User: The target is the ribosomal N-acetyltransferase YdaF from Pseudomonadota.

Target sequence: MKTEVRGVANFSNVLRGSFHACFLGYSLGEKWQGQGLMHEALQTAIRYMLRQQRMHRIMANYMPHNHRSGALLTRLGFEREGYAKDYLLIDGQWQDHVLTALTNKEWLPPR

Starting nanobody, numbered sequentially along the chain: EVQLVESGGGVVQPGGSLRLSCVASRINVSKYNMAWYRQTPGNQRDWLATITSSGSIYYADSVKGRFTVSRDNAKNTVYLQMNSLRPEDTALYYCRDLLYNYWGQGTLVTVSS

Backbone model:
């Protein structure tokens, strides 16, 4: 389920109620010359979700050997929260993922 | 309106040290992910370091071991301690809020003999 931001980044499973959270997905399957462009595109999309959509939490998970994704998420301020064994079926095999999240500690409930 | 104001830049000889400050207004830096970047003429801004609201700190390889980020919540200030400065560290240095994407105006650091 994709809602809101499309293009180089997608936010899915946008949930409200007690959760106020979503998942971030993006493609690094192509060689990205000047990785700063992806960094800035993601930062703009994250701001939109935190400020305009008032998300408290954005989750982003990556396969452990995908070092480029890990470094990018770290630069963006995502923090590791766990490790999920056999998390997603990719190319016929269940793949482990590092679990990360970015939280907005300035989040306030609606009045 | 949120403002980030960098200071502490200046001219220093190679091998020297400087401490940059980023004073924030209208946000509480303890609740934000904050980052330092630098920019040389004709180039994009390069990421240097991130300090998260939970206190995790990450550095770019080019500055790891020489630069240290810290935060003083009572002064609403983020610091960048720069040691063992080299001529290639000459740049305009910016702090940035990584939640709502506010930038400061920058402070110039020049490393030359």
């Amino acid at each position: 389920m994709k809602t809101e931001v499309r293009g180089v980044a997608n936010f899915s499973n946008v949930l409200r109620g007690s959760f106020h959270a979503c998942f971030l997905g993006y493609s690094l399957g192509e060689k990205w010359q000047g990785q700063g462009l992806m960094h800035e595109a993601l930062q703009t999309a994250i701001r939109y979700m935190l400020r305009q959509q008032r998300m408290h939490r954005i989750m982003a998970n990556y396969m452990p050997h995908n070092h480029r994704s890990g470094a990018l998420l770290t630069r963006l301020g995502f923090e590791r929260e766990g490790y999920a064994k056999d998390y997603l079926l990719i190319d016929g095999q269940w793949q482990d993922h590092v679990l990360t999240a970015l939280t907005n500690k300035e989040w306030l409930p609606p009045r | 309106e949120v403002q980030l104001v960098e200071s502490g830049g200046g001219v220093v000889q190679p091998g020297g040290s400087l401490r940059l400050s980023c004073v924030a207004s209208r946000i509480n830096v303890s609740k934000y992910n904050m980052a330092w970047y630098r920019q040389t003429p004709g180039n994009q801004r390069d990421w240097l370091a991130t300090i998260t609201s939970s206190g995790s700190i990450y550095y770019a390889d080019s500055v790891k071991g020489r630069f240290t980020v810290s935060r003083d919540n009572a002064k609403n200030t983020v610091y960048l301690q720069m040691n063992s400065l080299r001529p290639e560290d000459t740049a305009l240095y910016y702090c940035r809020d990584l939640l709502y994407n506010y930038w400061g105006q920058g402070t110039l650091v020049t490393v030359s003999s």

Reply: Every structure here is modelled, and every binding outcome is a prediction from that model, not a measurement.

User: The first step is Y32A+T50I+S53D+S56G. What happens?

Reply: Binder Tyr32 rests against target Glu106, while binder Thr50, Ser53 and Ser56 hydrogen-bond to the target's Arg75 backbone, Lys105 and Glu79, respectively. Replacing them is predicted to weaken binding greatly, and no reliable pose emerges. Losing several polar contacts could explain it, but no single mutation can be blamed.

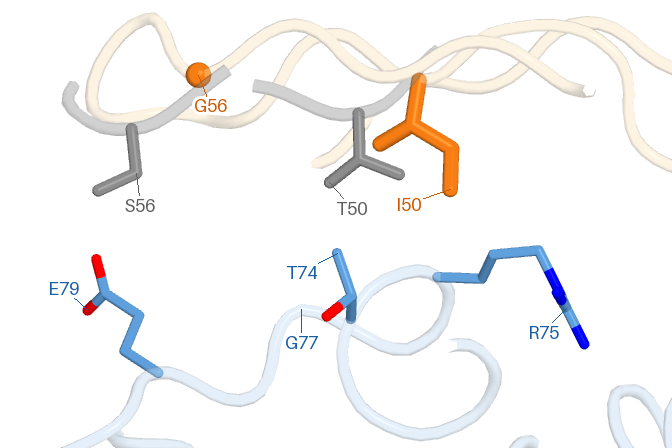
T50I and S56G near target Arg75 and Glu79, with old side chains gray, new ones orange and target residues blue. Here and below, any dashes link polar atoms that lie close in one sampled model; the description keeps to bonds found in a majority of the models.

User: What about Y102V?

Reply: Binder Tyr102, in CDR3, hydrogen-bonds to target Arg51. Computed binding goes down. Valine finds no lasting contact, and binder Tyr100 loses its hold on target Leu50 and Asn104, so a large ring may help position the loop.

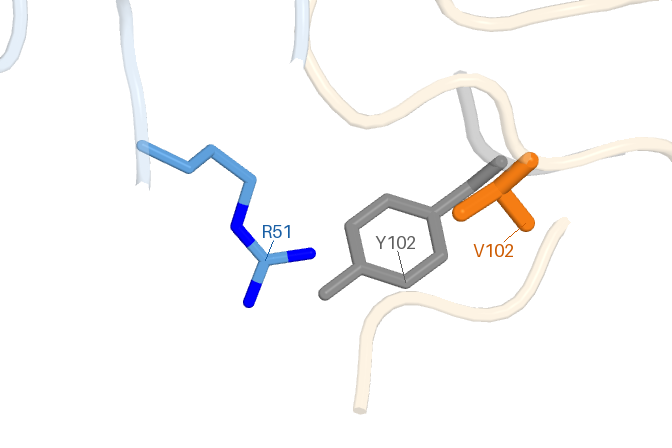
Y102V beside target Arg51.

User: And Y100F, in the same loop?

Reply: Binder Tyr100 lies against target Leu50 and Arg51 and hydrogen-bonds to target Asn104. The mutation brings a predicted gain, making this design the incumbent, the base for further steps. Phenylalanine keeps the packing, drops that bond and adds a backbone hydrogen bond to target Arg47. The ring apparently matters more than its hydroxyl.

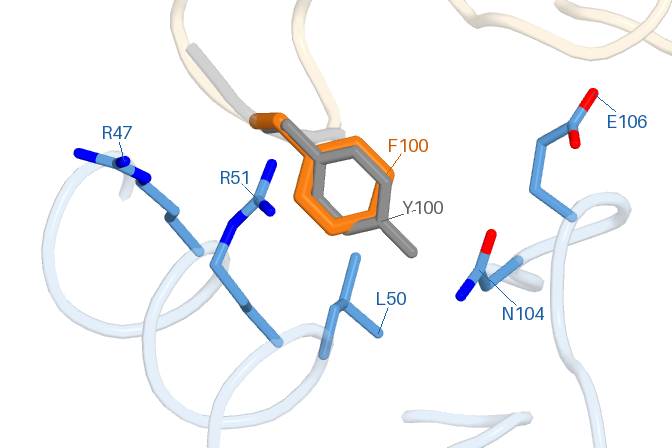
Y100F among target Arg47, Leu50, Arg51 and Asn104.

User: How does Y32R+S56N+L99N+N101S fare?

Reply: Binder Tyr32 touches target Glu106, and binder Ser56 bonds to target Glu79. In CDR3, Leu99 contacts target Leu50 and Leu102, while Asn101 grazes target Gln43 and Arg47. Predicted binding is stronger, and all four mutations carry forward.

The new Arg32 forms a salt bridge with target Glu106, Asn56 keeps the bond to target Glu79, Asn99 still touches target Leu50, and Ser101 hydrogen-bonds to target Gln43. Better charge and polar pairing may be responsible, though this step cannot divide the credit.

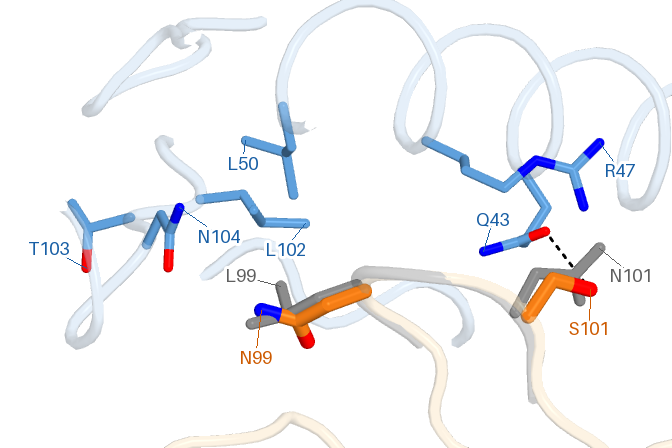
L99N and N101S with target Gln43, Arg47, Leu50 and Leu102.

User: What does N28D+N56Y+N99L+S101D do?

Reply: Binder Asn28, in CDR1, brushes target Glu106, and binder Asn99 touches target Leu50. Binder Asn56 and Ser101 hydrogen-bond to target Glu79 and Gln43. The result is a large predicted loss. Leu99 gains packing and Asp101 forms a salt bridge with target Arg47, but both hydrogen bonds vanish, which may outweigh those additions.

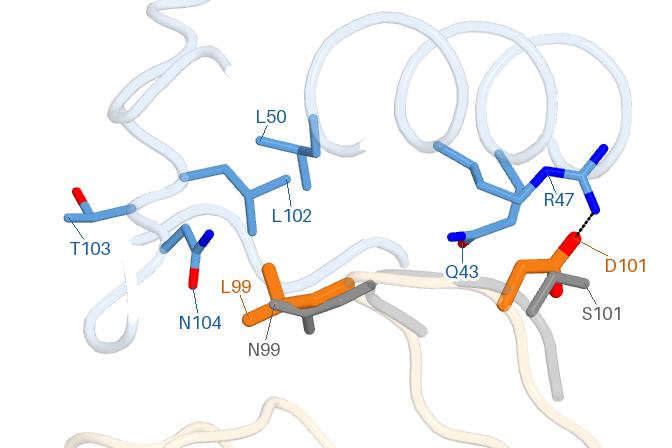
N99L and S101D with target Gln43, Arg47 and Leu50.

User: And K31N+Y58T+L98T+N99L?

Reply: On the binder, Lys31 contacts target Lys105 and Glu106, Tyr58 meets target Thr74, Leu98 reaches target Gln43 and Leu76, and Asn99 touches target Leu50. Predicted binding is weaker. Thr98 no longer meets target Leu76, and binder Ser54, Asn56 and Ser101 lose hydrogen bonds, suggesting a cost spread across the interface.

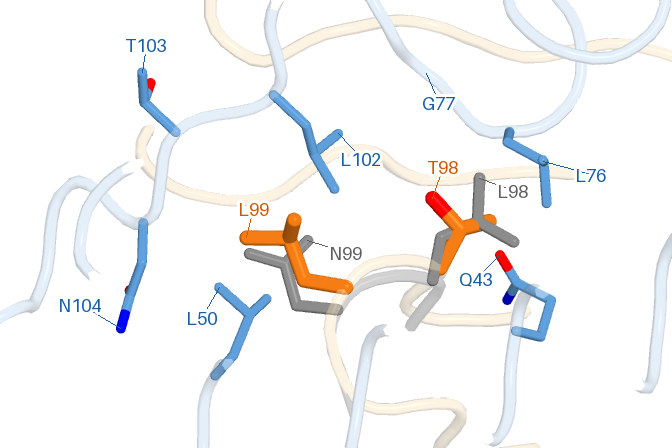
L98T and N99L near target Gln43, Leu50 and Leu76.

User: What comes of N28T+I57P+N99L+S101D?

Reply: Binder Asn28 skims target Glu106, and Ile57 in CDR2 has no consistent partner. Binder Asn99 meets target Leu50, and binder Ser101 meets target Gln43 and Arg47. The combination is predicted to weaken binding. Asp101 pairs with target Arg47 but lacks the bond to target Gln43, and binder Thr50 releases the target's Arg75 backbone. Proline might distort CDR2, though its effect is not isolated.

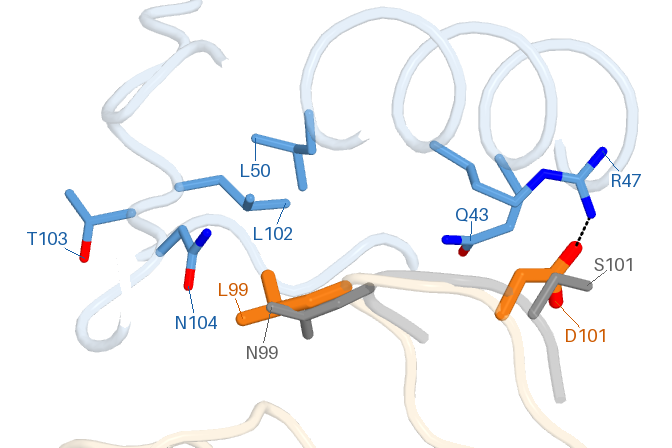
N99L and S101D beside target Arg47, Leu50 and Leu102.

User: What about Y58I alone?

Reply: Binder Tyr58, in CDR2, leans on target Thr74. Computed binding is about level, so the incumbent stays. Isoleucine makes the same contact, which seems not to require a ring.

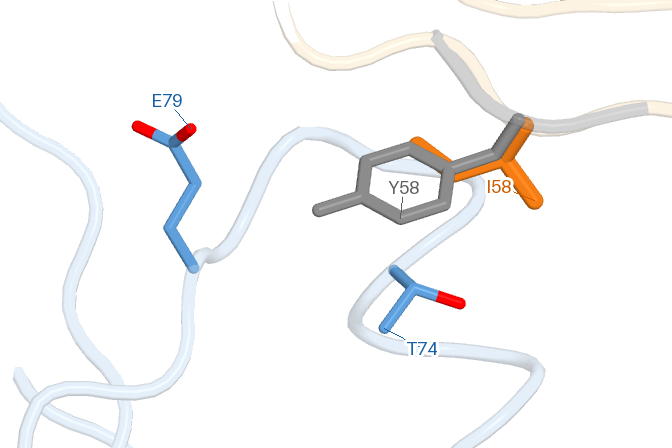
Y58I near target Thr74 and Glu79.

User: And N28I?

Reply: Binder Asn28 only grazes target Glu106. Predicted binding is essentially unchanged, and the mutation is not kept. Isoleucine is just as peripheral, which probably explains the indifference.

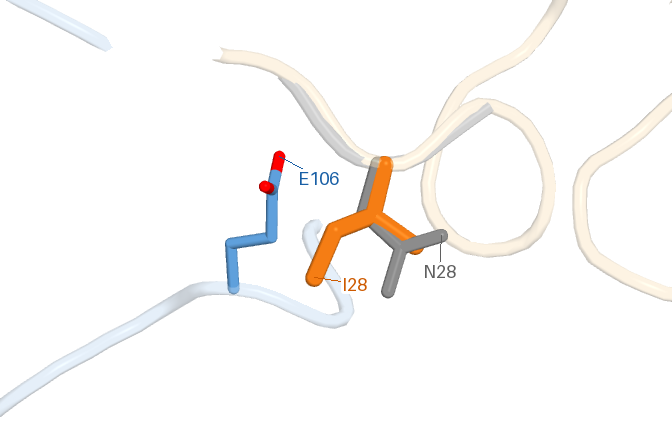
N28I near target Glu106.

User: How about N99L+S101N?

Reply: Binder Asn99 touches target Leu50, while binder Ser101 bonds to target Gln43 and rests on target Arg47. Restoring the starting residues gives a predicted loss. Leu99 regains target Leu102, but Asn101 meets target Gln43 without a hydrogen bond. At least one of Asn99 and Ser101 therefore seems to have contributed to the earlier predicted gain.

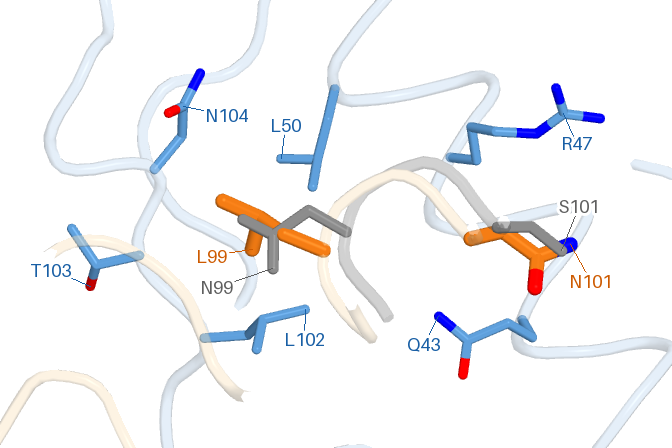
N99L and S101N with target Gln43, Leu50 and Leu102.

User: What does Y102W do?

Reply: Binder Tyr102 hydrogen-bonds to target Arg51. Computed binding holds about steady, and tyrosine stays. Tryptophan scarcely reaches that arginine. Set beside the valine result, this suggests that aromatic bulk counts for more here than the hydrogen bond.

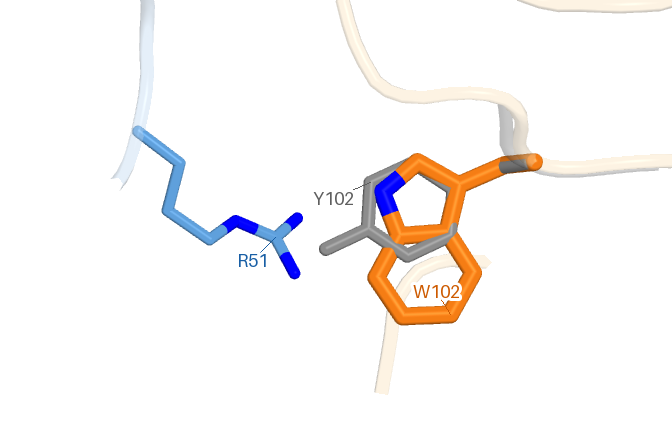
Y102W beside target Arg51.

User: And Y58L+N99Q?

Reply: Binder Tyr58 and Asn99 sit against target Thr74 and Leu50, respectively. Predicted binding is much weaker. Both contacts survive, and Gln99 even adds a hydrogen bond to target Asn104, although binder Lys31 leaves target Lys105 and binder Ser101 loses its bond to target Gln43. The contacts do not readily explain so large a drop.

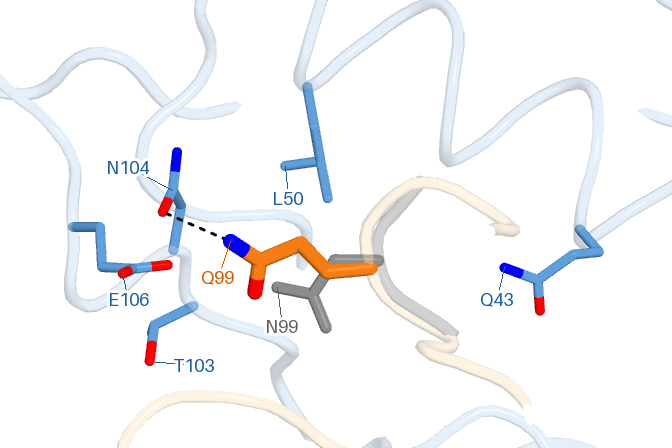
N99Q among target Gln43, Leu50 and Asn104.

User: What happens with S53T+R96G?

Reply: Ser53 in CDR2 touches target Lys105 and bonds to it through its own backbone. Arg96 in CDR3 forms a salt bridge with target Glu40 and hydrogen-bonds to target Gln43. Computed binding goes up, and this becomes the incumbent.

Thr53 keeps only the packing, and Gly96 has no steady contact. However, binder Asn99 now rests on target Ile46 and hydrogen-bonds to the target's Leu76 backbone, while framework Tyr37 bonds to target Gln43. Removing the bulky arginine may let CDR3 settle differently, though neither mutation is tried alone.

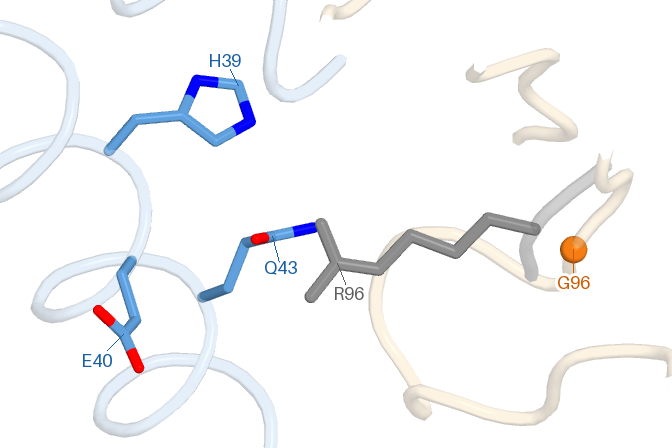
R96G near target His39, Glu40 and Gln43.

User: How does R32M+L98Y+N99M+Y102Q compare?

Reply: Binder Arg32 pairs with target Glu106. In CDR3, Leu98 touches target Leu76, Asn99 holds target Ile46 and Leu76, and Tyr102 lies against target Arg51. The predicted loss is large, with no dependable pose to inspect. Methionine can reproduce neither arginine's charge nor asparagine's hydrogen bonding, which may contribute.

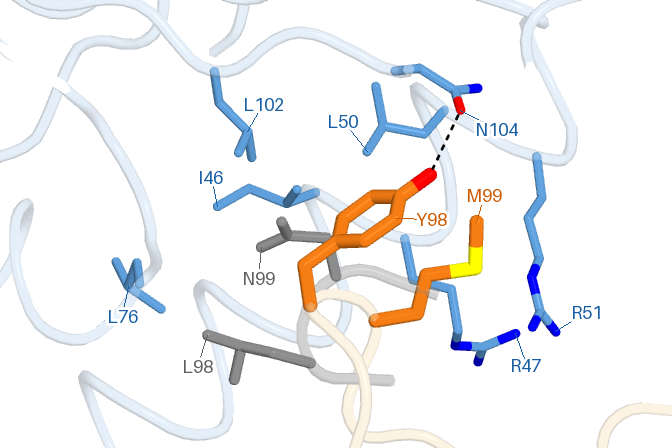
L98Y and N99M with target Ile46, Leu50 and Leu76.

User: And R32N+N56W+Y58W+Y102D?

Reply: Binder Arg32, Asn56, Tyr58 and Tyr102 contact target Glu106, Glu79, Thr74 and Arg51, respectively. Computed binding goes down sharply, and the binder's placement is uncertain. Two tryptophans might crowd CDR2 while a salt bridge and an aromatic ring disappear elsewhere, but that is conjecture.

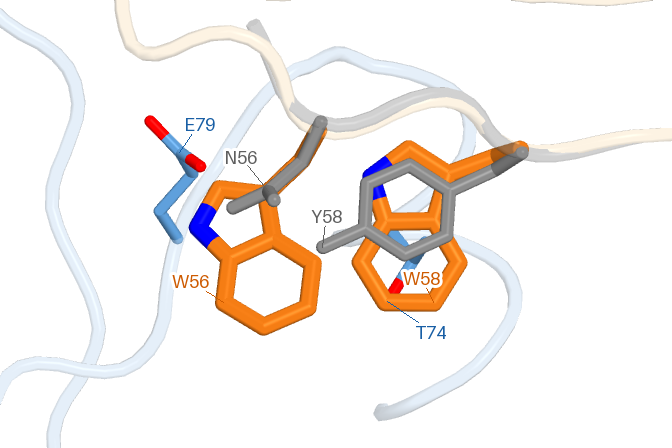
N56W and Y58W, laid onto the earlier design's pose, near target Thr74 and Glu79.

User: What about N33I?

Reply: Binder Asn33, in CDR1, hydrogen-bonds to the backbone of target Gly77. The mutation is predicted to weaken binding. Isoleucine touches target Gly77 and Leu102, but its side chain cannot hydrogen-bond, so it probably covers a polar backbone group without satisfying it.

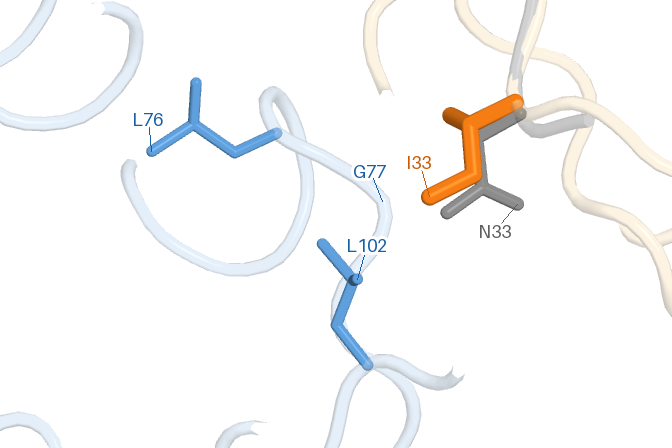
N33I beside target Leu76, Gly77 and Leu102.

User: What comes of T53S+G96R+N99L+S101D?

Reply: On the binder, Thr53 touches target Lys105, Gly96 has no partner, Asn99 holds target Ile46 and Leu76, and Ser101 rests on target Arg47. Predicted binding is far weaker. Arg96 and Asp101 form salt bridges with target Glu40 and Arg47, yet the hydrogen bonds to the target's Arg75 and Leu76 backbone are gone. Exposed charge pairs may be poor substitutes for them.

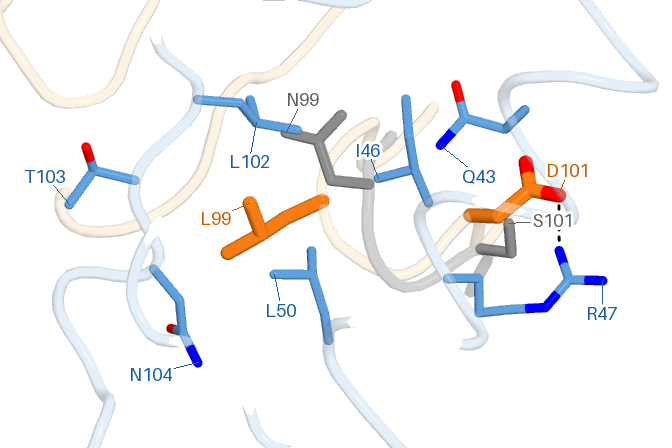
N99L and S101D among target Ile46, Arg47 and Leu50.

User: And N99I by itself?

Reply: Binder Asn99 lies against target Ile46 and bonds to the target's Leu76 backbone. This single mutation causes a large predicted loss. Isoleucine contacts target Ile46 and Leu102 but loses the backbone bond, and binder Tyr37 and Phe100 also give up hydrogen bonds. The short amide likely anchors the loop in a way that nonpolar packing cannot.

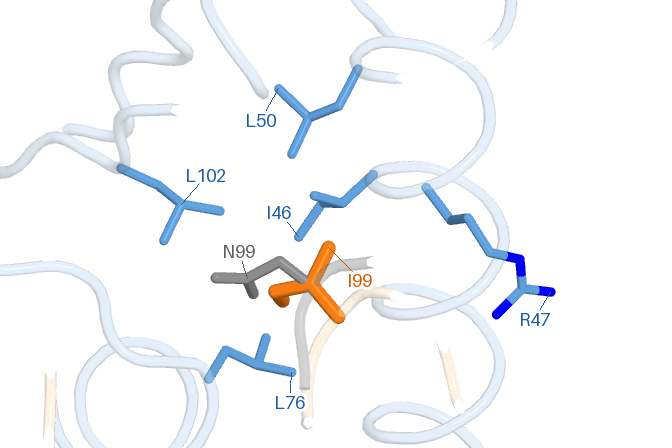
N99I with target Ile46, Leu76 and Leu102.

User: What does R32Y+N99L do?

Reply: Binder Arg32 pairs with target Glu106, and binder Asn99 engages target Ile46 and Leu76. Returning both to their starting residues sends computed binding far down, with no trustworthy pose. Losing the salt bridge and the backbone bond together is a plausible cause.

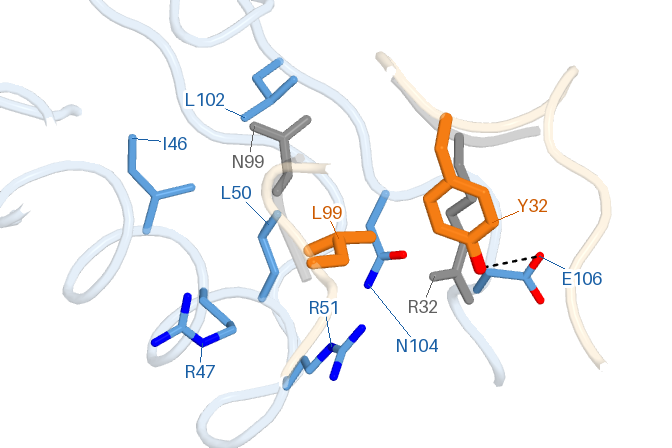
R32Y and N99L near target Ile46, Leu50 and Glu106.

User: Which design is best overall, and what does this target want from a binder?

Reply: The incumbent carries Y32R+S53T+S56N+R96G+L99N+Y100F+N101S. Its predicted binding is far stronger than the starting design's, and its interface is modelled with confidence.

Final sequence: EVQLVESGGGVVQPGGSLRLSCVASRINVSKRNMAWYRQTPGNQRDWLATITTSGNIYYADSVKGRFTVSRDNAKNTVYLQMNSLRPEDTALYYCGDLNFSYWGQGTLVTVSS

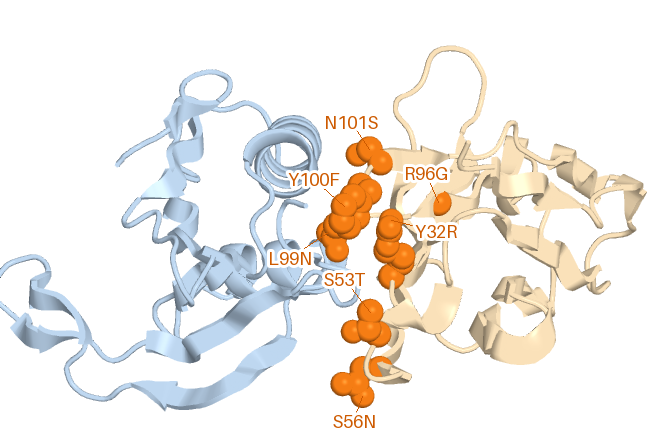
The whole final complex, with the target pale blue, the binder pale orange and side chains that differ from the start as orange spheres.

The predictions favor short polar side chains that reach the target's backbone: binder Thr50 to target Arg75, binder Asn99 to target Leu76, and binder Asn33 to target Gly77. Single mutations support both asparagines.

Around these, the favored design places binder Arg32 against target Glu106 and the binder's polar Thr52, Ser54 and Asn56 around target Glu79. Binder Leu98 and Phe100 supply nonpolar contact with target Leu76 and Leu50, while framework Tyr37 bonds to target His39 and Gln43. Binder position 100 prefers phenylalanine to tyrosine, and 102 seems to want a large aromatic. Small residues at binder 96 and 101 appear suitable, though they arrive only in combinations, and binder 28 and 58 tolerate isoleucine.

The predictions argue against isoleucine at binder 33, valine at 102, and hydrophobic or longer side chains at 99, where only isoleucine is tried alone. Above all, they favor keeping the hydrogen bonds to the target's backbone over trading them for extra packing or salt bridges.